Binder design against a DUF6883 domain-containing protein

The starting design is an 85-residue helical minibinder set against a DUF6883 domain-containing protein from Pseudomonadota, whose sequence here may be a single domain.

Target: MKLPNGAKAVVDIEKLRDYCLSAHHPEGRHKARVFLSALGMSASDADSLRGILLAEAAMNNDVSMVNADKYGCRYSLDVAVTCGSRVARVRSAWIIKAGEDFPRLTSCYVLRGDE

Starting design: MKFKHLTEAEQKQADTYIDLIYEARKNGDVEAYLSYWESYRRLFKKVEKRLSKISPDLVDQFYNEFDEQGLSPREFIKEQKAKNQ

Computed backbone of the complex, before any changes:
């Protein structure tokens, strides 16, 4: 399936720069380490990663519905991300909050090589 | 079941906190949202401790599942500040 209203998706740059790709965040650094080792990506690549995730949110047909509750409906999209000569699979997670009609990125992380 | 590693009682507790967080968001109530979010985080920390006795990989998976829920108050707080300007 496609991400509902994926062309209107929102990716907060701070979730990438200051969490998922941040070597200094007490919790996010565990995601950041894998982005660095698998793709050579760091916080300075946040704008590039945001662009990739927005393009995939708008166009990718391989989206899965994960769950729903009163807060919203959640979706998962696995993306092959290329950075320089490296490629890795990245899982991006999205929510359409109750009362809204567009997806927001909740998190992303590199999948381990056992996909 | 929404989370693989919660007991049935823990899942009911999580559902209650999600409902309360939803009501706080709907009402624009930052203080209530933060309070219920902290209760929800404490439940997840309890489960994380249990999983850590089994495997570090389970802890990482569970933490990713927690992040994927999208209940963090950061965006909500920013939006409430923007409305008050």
């Amino acid at each position: 399936m496609k991400l509902p209203n994926g062309a209107k998706a929102v990716v907060d740059i701070e979730k990438l720069r200051d969490y998922c790709l941040s070597a200094h965040h007490p919790e996010g650094r565990h995601k950041a380490r894998v982005f660095l080792s698998a793709l050579g990506m760091s916080a300075s690549d946040a704008d590039s990663l945001r662009g990739i995730l927005l393009a995939e949110a708008a166009m990718n047909n391989d989206v899965s519905m994960v769950n729903a509750d009163k807060y919203g409906c959640r979706y998962s999209l696995d993306v092959a991300v290329t950075c320089g000569s490296r490629v890795a699979r990245v899982r991006s997670a999205w929510i359409i909050k109750a009362g809204e009609d567009f997806p927001r990125l909740t998190s992303c992380y590199v999948l381990r090589g056992d996909e | 079941m929404k989370f693989k590693h919660l007991t049935e009682a823990e899942q009911k507790q999580a559902d209650t906190y999600i409902d309360l967080i939803y009501e706080a968001r709907k009402n624009g109530d930052v203080e209530a949202y933060l309070s219920y979010w902290e209760s929800y985080r404490r439940l997840f920390k309890k489960v994380e401790k249990r999983l850590s006795k089994i495997s570090p990989d389970l802890v990482d998976q569970f933490y990713n599942e927690f992040d994927e829920q999208g209940l963090s108050p950061r965006e909500f707080i920013k939006e409430q500040k923007a409305k008050n300007q």

All structures are generated by a model, and all effects on binding are predicted by scoring them rather than measured.

The binder's first helix lies against the target's Lys70 and Tyr71 loop. Its third helix runs past target Tyr19, Glu27 and Lys31 and the strands bearing Arg74 and Tyr109, while its fourth faces target Asp12, Glu14, Lys15 and Arg104. Each candidate makes changes to the running best binder, initially this design.

The first candidate combines Glu68Asp and Glu79Asn. Glu68, in the third helix, rests on target Ala93 and hydrogen-bonds to Tyr109 and, through backbone, Thr106. Glu79, in the fourth, pairs with target Arg104. The candidate is inferior by the score. Asp68 turns to target Lys15, Asn79 has no lasting partner, and the binder shifts, loosening its packing on target Lys70. The shift or the lost Arg104 pairing may be responsible.

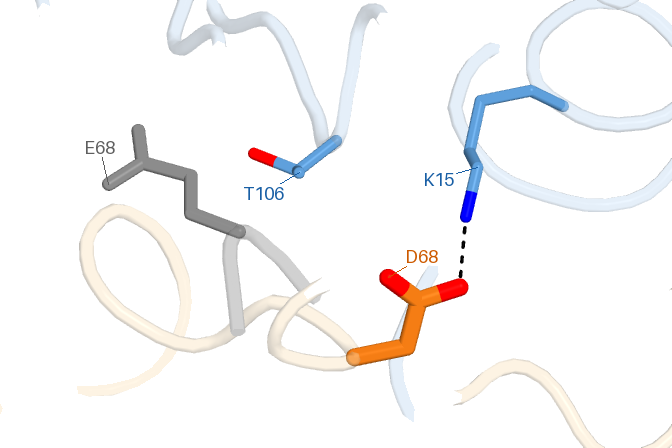
Glu68Asp near target Lys15 and Thr106, with the old binder laid onto the new pose, the old side chain gray, the new one orange and target residues blue. The close-ups each come from a single predicted structure, whose polar contacts are dashed; only those that persist from model to model count as bonds in the text.

Asp57Glu and Phe66Arg both fall in the third helix, where Asp57 forms a salt bridge with target Arg112 and Phe66 has no regular contact. This candidate comes out ahead in the prediction and becomes the running best. Glu57 only grazes Arg112, but Arg66 hydrogen-bonds to target Tyr19 and pairs with target Glu27, which binder Arg41 releases. A long, positive side chain probably suits this acid and hydroxyl better than a nonpolar ring, though the changes are not tested apart.

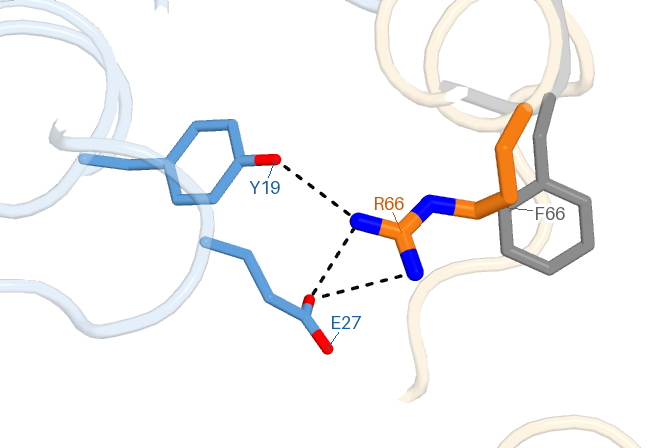
Phe66Arg with target Tyr19 and Glu27.

The next candidate carries Asp19Glu, Asp67Ser and Gln69Phe. Binder Asp19, in the first helix, pairs with target Lys70. In the third, Asp67 hydrogen-bonds to target Tyr19 and pairs with Lys31, and Gln69 makes a backbone hydrogen bond with target Arg74. The result is far inferior by the score. Glu19 keeps its salt bridge, but Ser67 only brushes the target and Phe69 finds no stable contact, suggesting that the damage lies in the third helix.

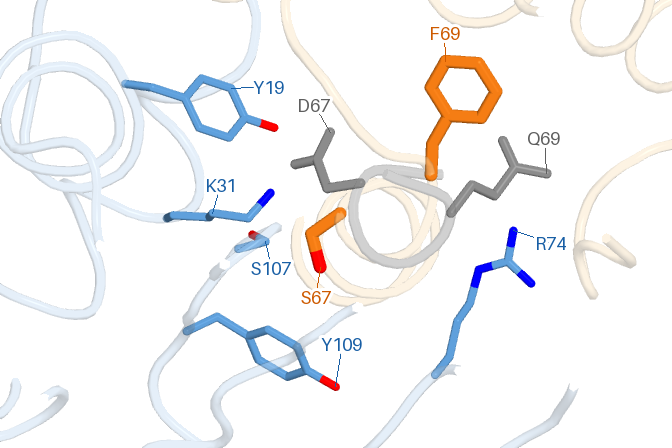
Asp67Ser and Gln69Phe with target Tyr19, Lys31, Arg74, Ser107 and Tyr109.

Asp67Ser and Gln69Phe are then tried by themselves, again replacing partners of target Tyr19, Lys31 and Arg74. The pair comes out far behind in the prediction. The binder cannot be placed reliably, so its contacts cannot be read, but a large loss evidently does not require Asp19Glu.

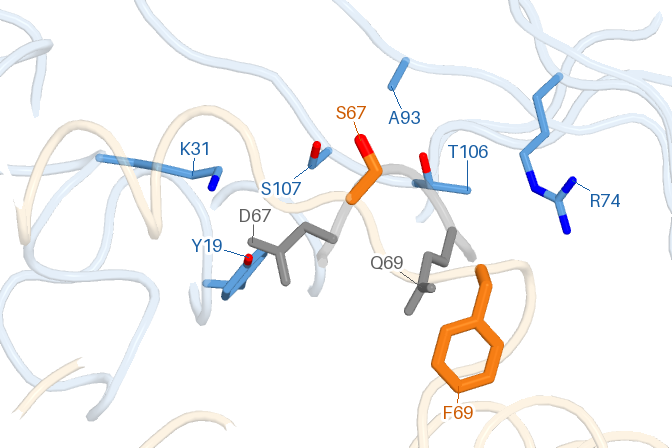
Asp67Ser and Gln69Phe with target Tyr19, Lys31, Arg74, Ala93, Thr106 and Ser107.

Ile21Thr alters a first-helix residue now without a steady partner, and Arg66Gln replaces the arginine that meets target Tyr19 and Glu27. By the score, this candidate is far inferior. Thr21 skims target Tyr71, and Gln66 holds neither of the arginine's contacts. Losing the positive charge here is a plausible cause, even though binder Arg41 returns to Glu27.

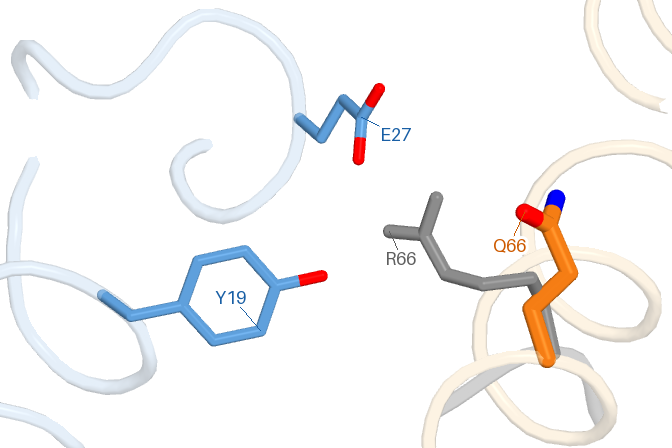
Arg66Gln with target Tyr19 and Glu27.

Another candidate joins Asp67Ser to Glu75Asp. Asp67 sits against target Tyr19 and Lys31, while Glu75, in the fourth helix, pairs with target Lys15. It comes out behind in the prediction. Ser67 hydrogen-bonds to target Lys31 and Ser107, but a neutral hydroxyl cannot supply the salt bridge. Asp75 keeps Lys15 while lying near the like charge of target Asp12. Either change could contribute.

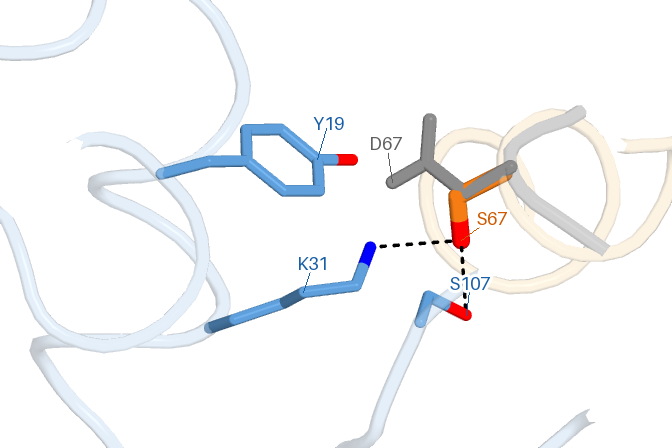
Asp67Ser with target Tyr19, Lys31 and Ser107.

His5Tyr, in the opening loop, and Gln61Glu, in the third helix, change residues that make no sustained contact with the target. The candidate is superior by the score, and both changes are carried forward. Neither new residue engages the target. Elsewhere, binder Glu75 gains a salt bridge with target Arg104 while other pairings lapse, so the contacts offer no clear explanation.

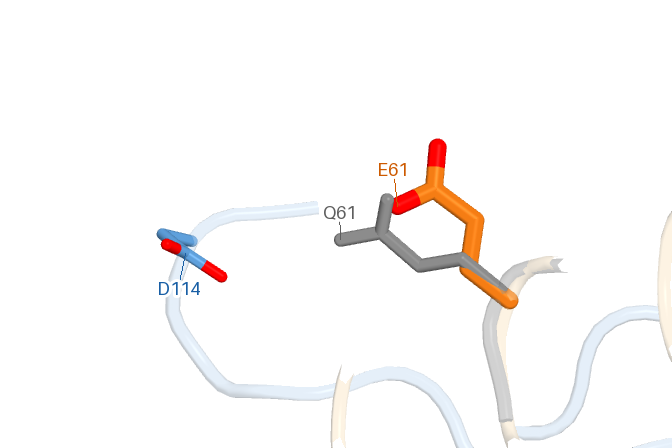
Gln61Glu with target Asp114.

Ala9Glu comes next with Gln69Glu. Ala9, in the first helix, has no target partner, and Gln69 has its backbone hydrogen bond with target Arg74. In the prediction, this candidate comes out far behind. Glu9 stays unengaged and Glu69 forms a salt bridge with that arginine, but binder Met1 loses its packing there and binder Asp19 parts from target Lys70. The new pairing may come at the expense of the surrounding fit.

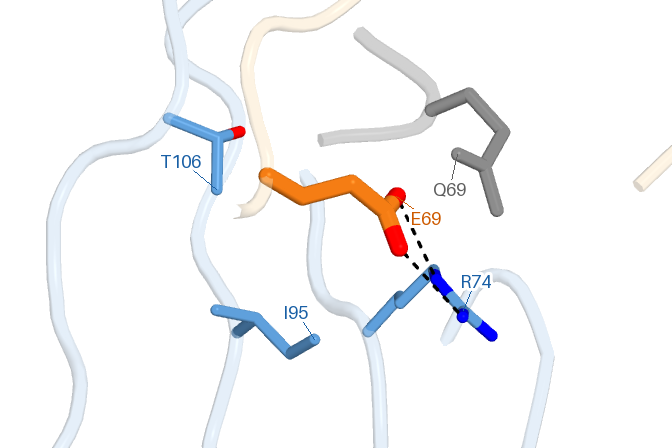
Gln69Glu with target Arg74, Ile95 and Thr106, the old binder laid onto the new pose.

Gln69Glu is also combined with Pro56Glu, replacing the same partner of target Arg74 and an unengaged proline early in the third helix. This version is far inferior by the score. Glu56 pairs with target Arg33, Glu69 makes no lasting contact, and the first helix loses contacts with target Lys70, Tyr71 and Glu100. As the change shared with the previous candidate, Gln69Glu is the likelier cause.

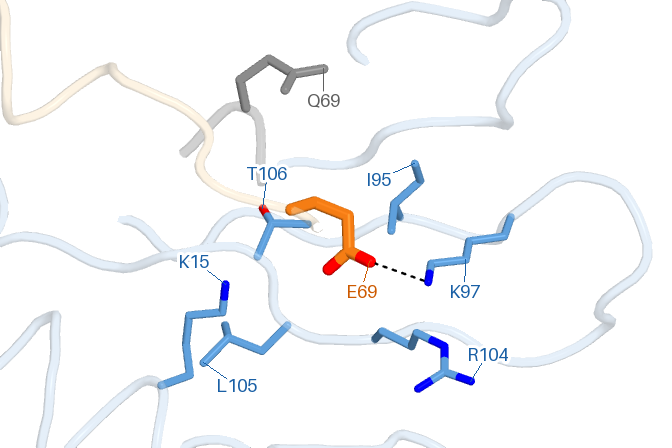
Gln69Glu with target Lys15, Ile95, Lys97, Arg104 and Thr106, the old binder laid onto the new pose.

Arg25His and Ser72Pro follow. Arg25, in the first helix, pairs with target Glu100 close to the positive Lys97 and Arg104, and Ser72, in the loop before the fourth helix, grazes target Lys15. Together the changes come out far behind in the prediction. Neither new residue holds the target, and binder Glu75 and Glu79 lose their respective salt bridges with target Lys15 and Arg104. Proline may constrain the loop and misplace the fourth helix, though the histidine could also matter.

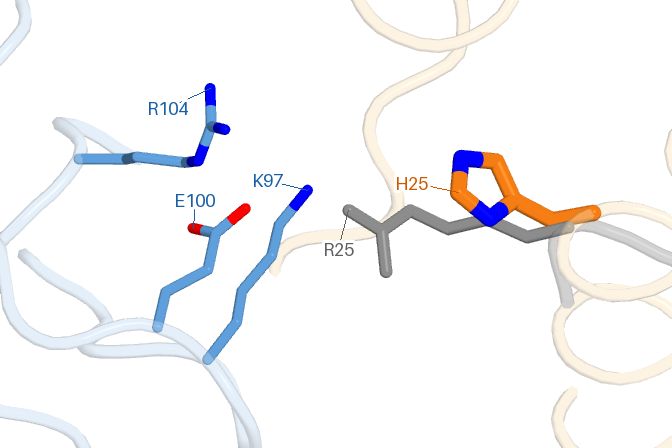
Arg25His with target Lys97, Glu100 and Arg104.

The next candidate makes Glu57Asn and Phe62Leu in the third helix and Arg74Glu in the fourth. Of the old residues, only the binder's Arg74 has a steady contact, lying against target Glu14. The combination is superior by the score and becomes the running best. Asn57 hydrogen-bonds to target Arg112, while Leu62 and Glu74 have no regular partners. The new bond may help, as may a more negative binder facing many basic residues, but no single change can be credited.

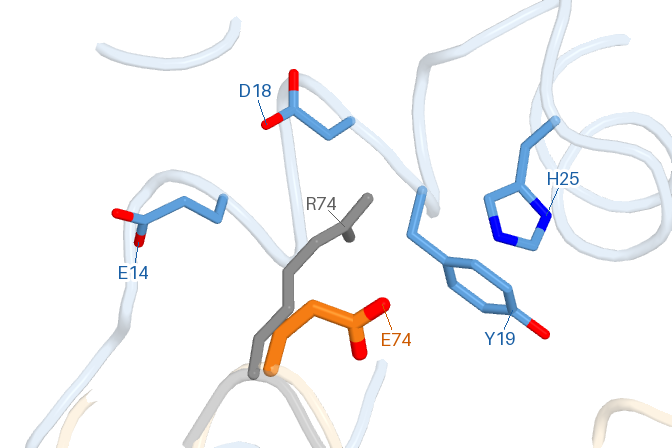
Binder Arg74Glu with target Glu14, Asp18, Tyr19 and His25.

Tyr63His, Asn64Val and Lys78Arg are tried together. In the third helix, Tyr63 lies against target Glu27 and His30, and Asn64 hydrogen-bonds to target Lys31 and touches Tyr109. Lys78, in the fourth, pairs with target Asp12 and Glu14. The candidate comes out behind in the prediction. Arg78 preserves those salt bridges, but His63 keeps only Glu27 and Val64 only Tyr109. The smaller ring and valine's lack of a polar group are the likelier costs.

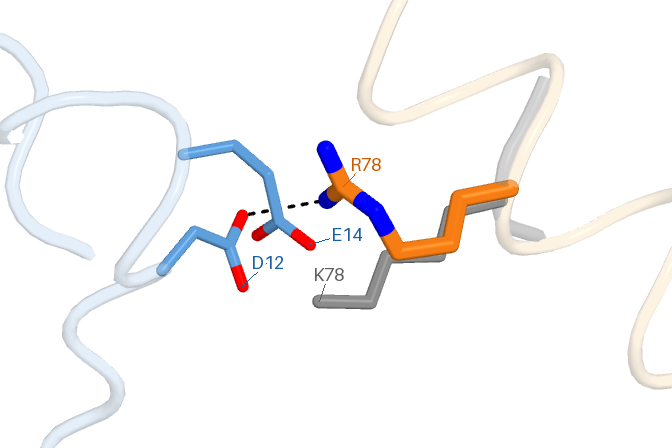
Lys78Arg with target Asp12 and Glu14.

In the first helix, Thr16Ile changes a residue with no target partner, and Arg25Lys changes the one paired with target Glu100. The prediction puts this candidate about level with the running best, which stays. Ile16 remains unengaged, and Lys25 loses the salt bridge while staying near target Lys97. That bridge seems to be worth little, perhaps because nearby positive charges offset it.

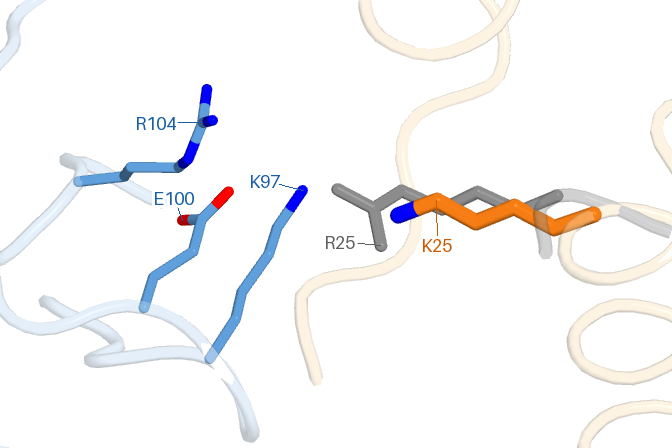
Arg25Lys with target Lys97, Glu100 and Arg104.

Glu48Asp is paired with Asp60Gln. Glu48, in the second helix, skims target Arg29 and His30, and Asp60, in the third, forms salt bridges with target Arg33 and Arg112. By the score there is little difference, and neither change is kept. Asp48 has no steady contact, while Gln60 settles against target His30, which may compensate for the lost charge pairs. Binder Arg66 also loses its hydrogen bond to target Tyr19, so that bond appears dispensable.

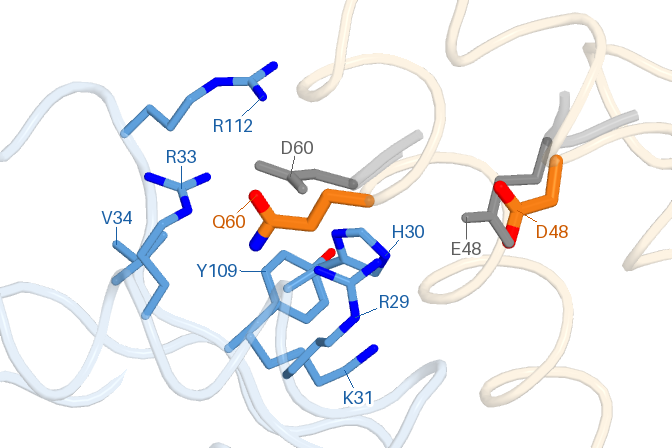
Asp60Gln and Glu48Asp with target residues including Arg29, His30, Arg33 and Arg112.

Ile18Val, Asn57Arg and Asp67Ser make up another candidate. Ile18, in the first helix, rests on target Tyr71, Asn57 bonds to target Arg112, and Asp67 holds target Tyr19 and Lys31. The set is inferior by the score. Val18 keeps its packing, and Arg57 reaches target Asp114 and Glu115 but lies against the positive Arg112. Ser67 bonds to Tyr19 without pairing with Lys31, which again suggests that the aspartate's charge matters.

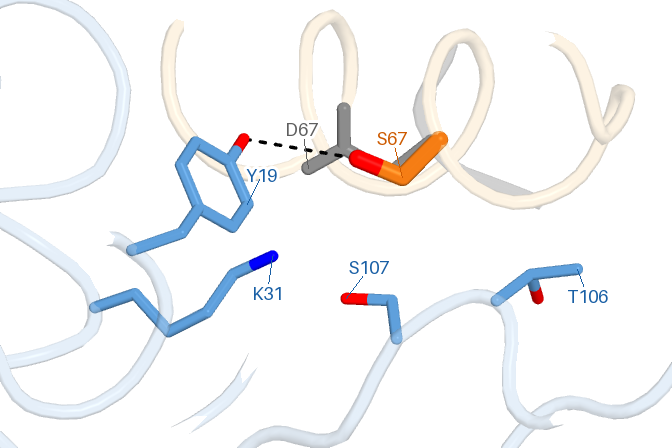
Asp67Ser with target Tyr19, Lys31, Thr106 and Ser107.

Tyr22Phe and Glu68Ala change a first-helix ring lying on target Tyr71 and the glutamate that meets target Arg74, Ala93 and Tyr109. They come out roughly even in the prediction and are not carried forward. Phe22 still lies on Tyr71, and Ala68 retains only the backbone hydrogen bond with target Arg74. The tyrosine's hydroxyl and the glutamate's side chain appear to add little, so the earlier setback with Glu68Asp probably involves more than lost contacts at that position.

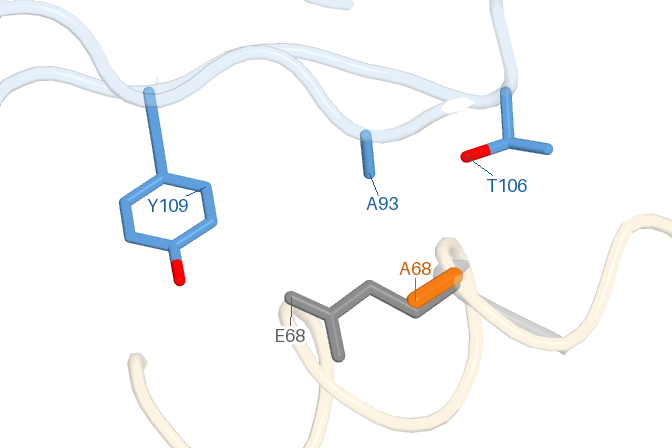
Glu68Ala with target Ala93, Thr106 and Tyr109.

Tyr63Ser and Arg66Lys replace the ring against target Glu27 and His30 and the arginine that meets target Tyr19 and Glu27. This candidate comes out far behind in the prediction. Ser63 hydrogen-bonds to target Lys31 and Lys66 keeps only the Glu27 salt bridge, while binder Val59 and Asn57 lose target His30 and Arg112 respectively. With the charge at 66 preserved, the missing ring is a likely cause, although lysine may also fit less well.

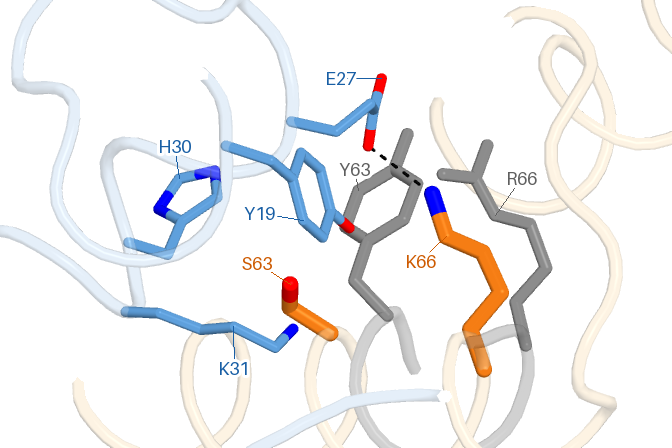
Tyr63Ser and Arg66Lys with target Tyr19, Glu27, His30 and Lys31.

The best design overall is the one that introduces Glu57Asn, Phe62Leu and Arg74Glu. It is far superior to the start by the score, and differs from it by His5Tyr, Asp57Asn, Gln61Glu, Phe62Leu, Phe66Arg and Arg74Glu.

Final design: MKFKYLTEAEQKQADTYIDLIYEARKNGDVEAYLSYWESYRRLFKKVEKRLSKISPNLVDELYNERDEQGLSPEEFIKEQKAKNQ

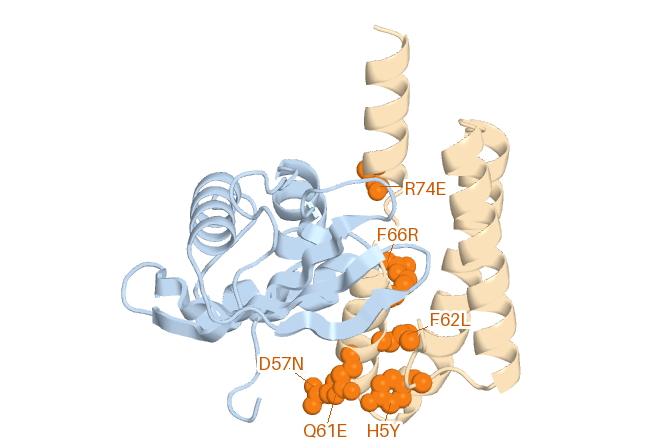
The final complex, with the target pale blue, the binder pale orange and side chains that differ from the start as orange spheres.

The predictions favor an interface carried by the binder's third helix, although every change is tested in company and each assignment is an inference. They favor a large aromatic ring at 63 against target Glu27 and His30, arginine at 66 reaching target Glu27, aspartate at 67 meeting target Tyr19 and Lys31, and glutamine at 69 beside target Arg74. Asparagines at 57 and 64 supply hydrogen bonds to target Arg112 and Lys31. On the flanks, the favored design has nonpolar packing from 18 and 22 on target Tyr71, glutamates at 75 and 79 facing the target's Lys15 and Arg104 patch, and a positive residue at 78 for target Asp12 and Glu14.

Ile16, Phe22, Lys25, Asp48, Gln60 and Ala68 appear tolerated in the binder, in the pairs tried. The predictions disfavor combinations that shrink the ring at 63, remove the charge at 66 or 67, put phenylalanine or glutamate at 69, or pair His25 with Pro72 or Asp68 with Asn79. An added salt bridge is no assurance of better predicted binding when contacts elsewhere are lost.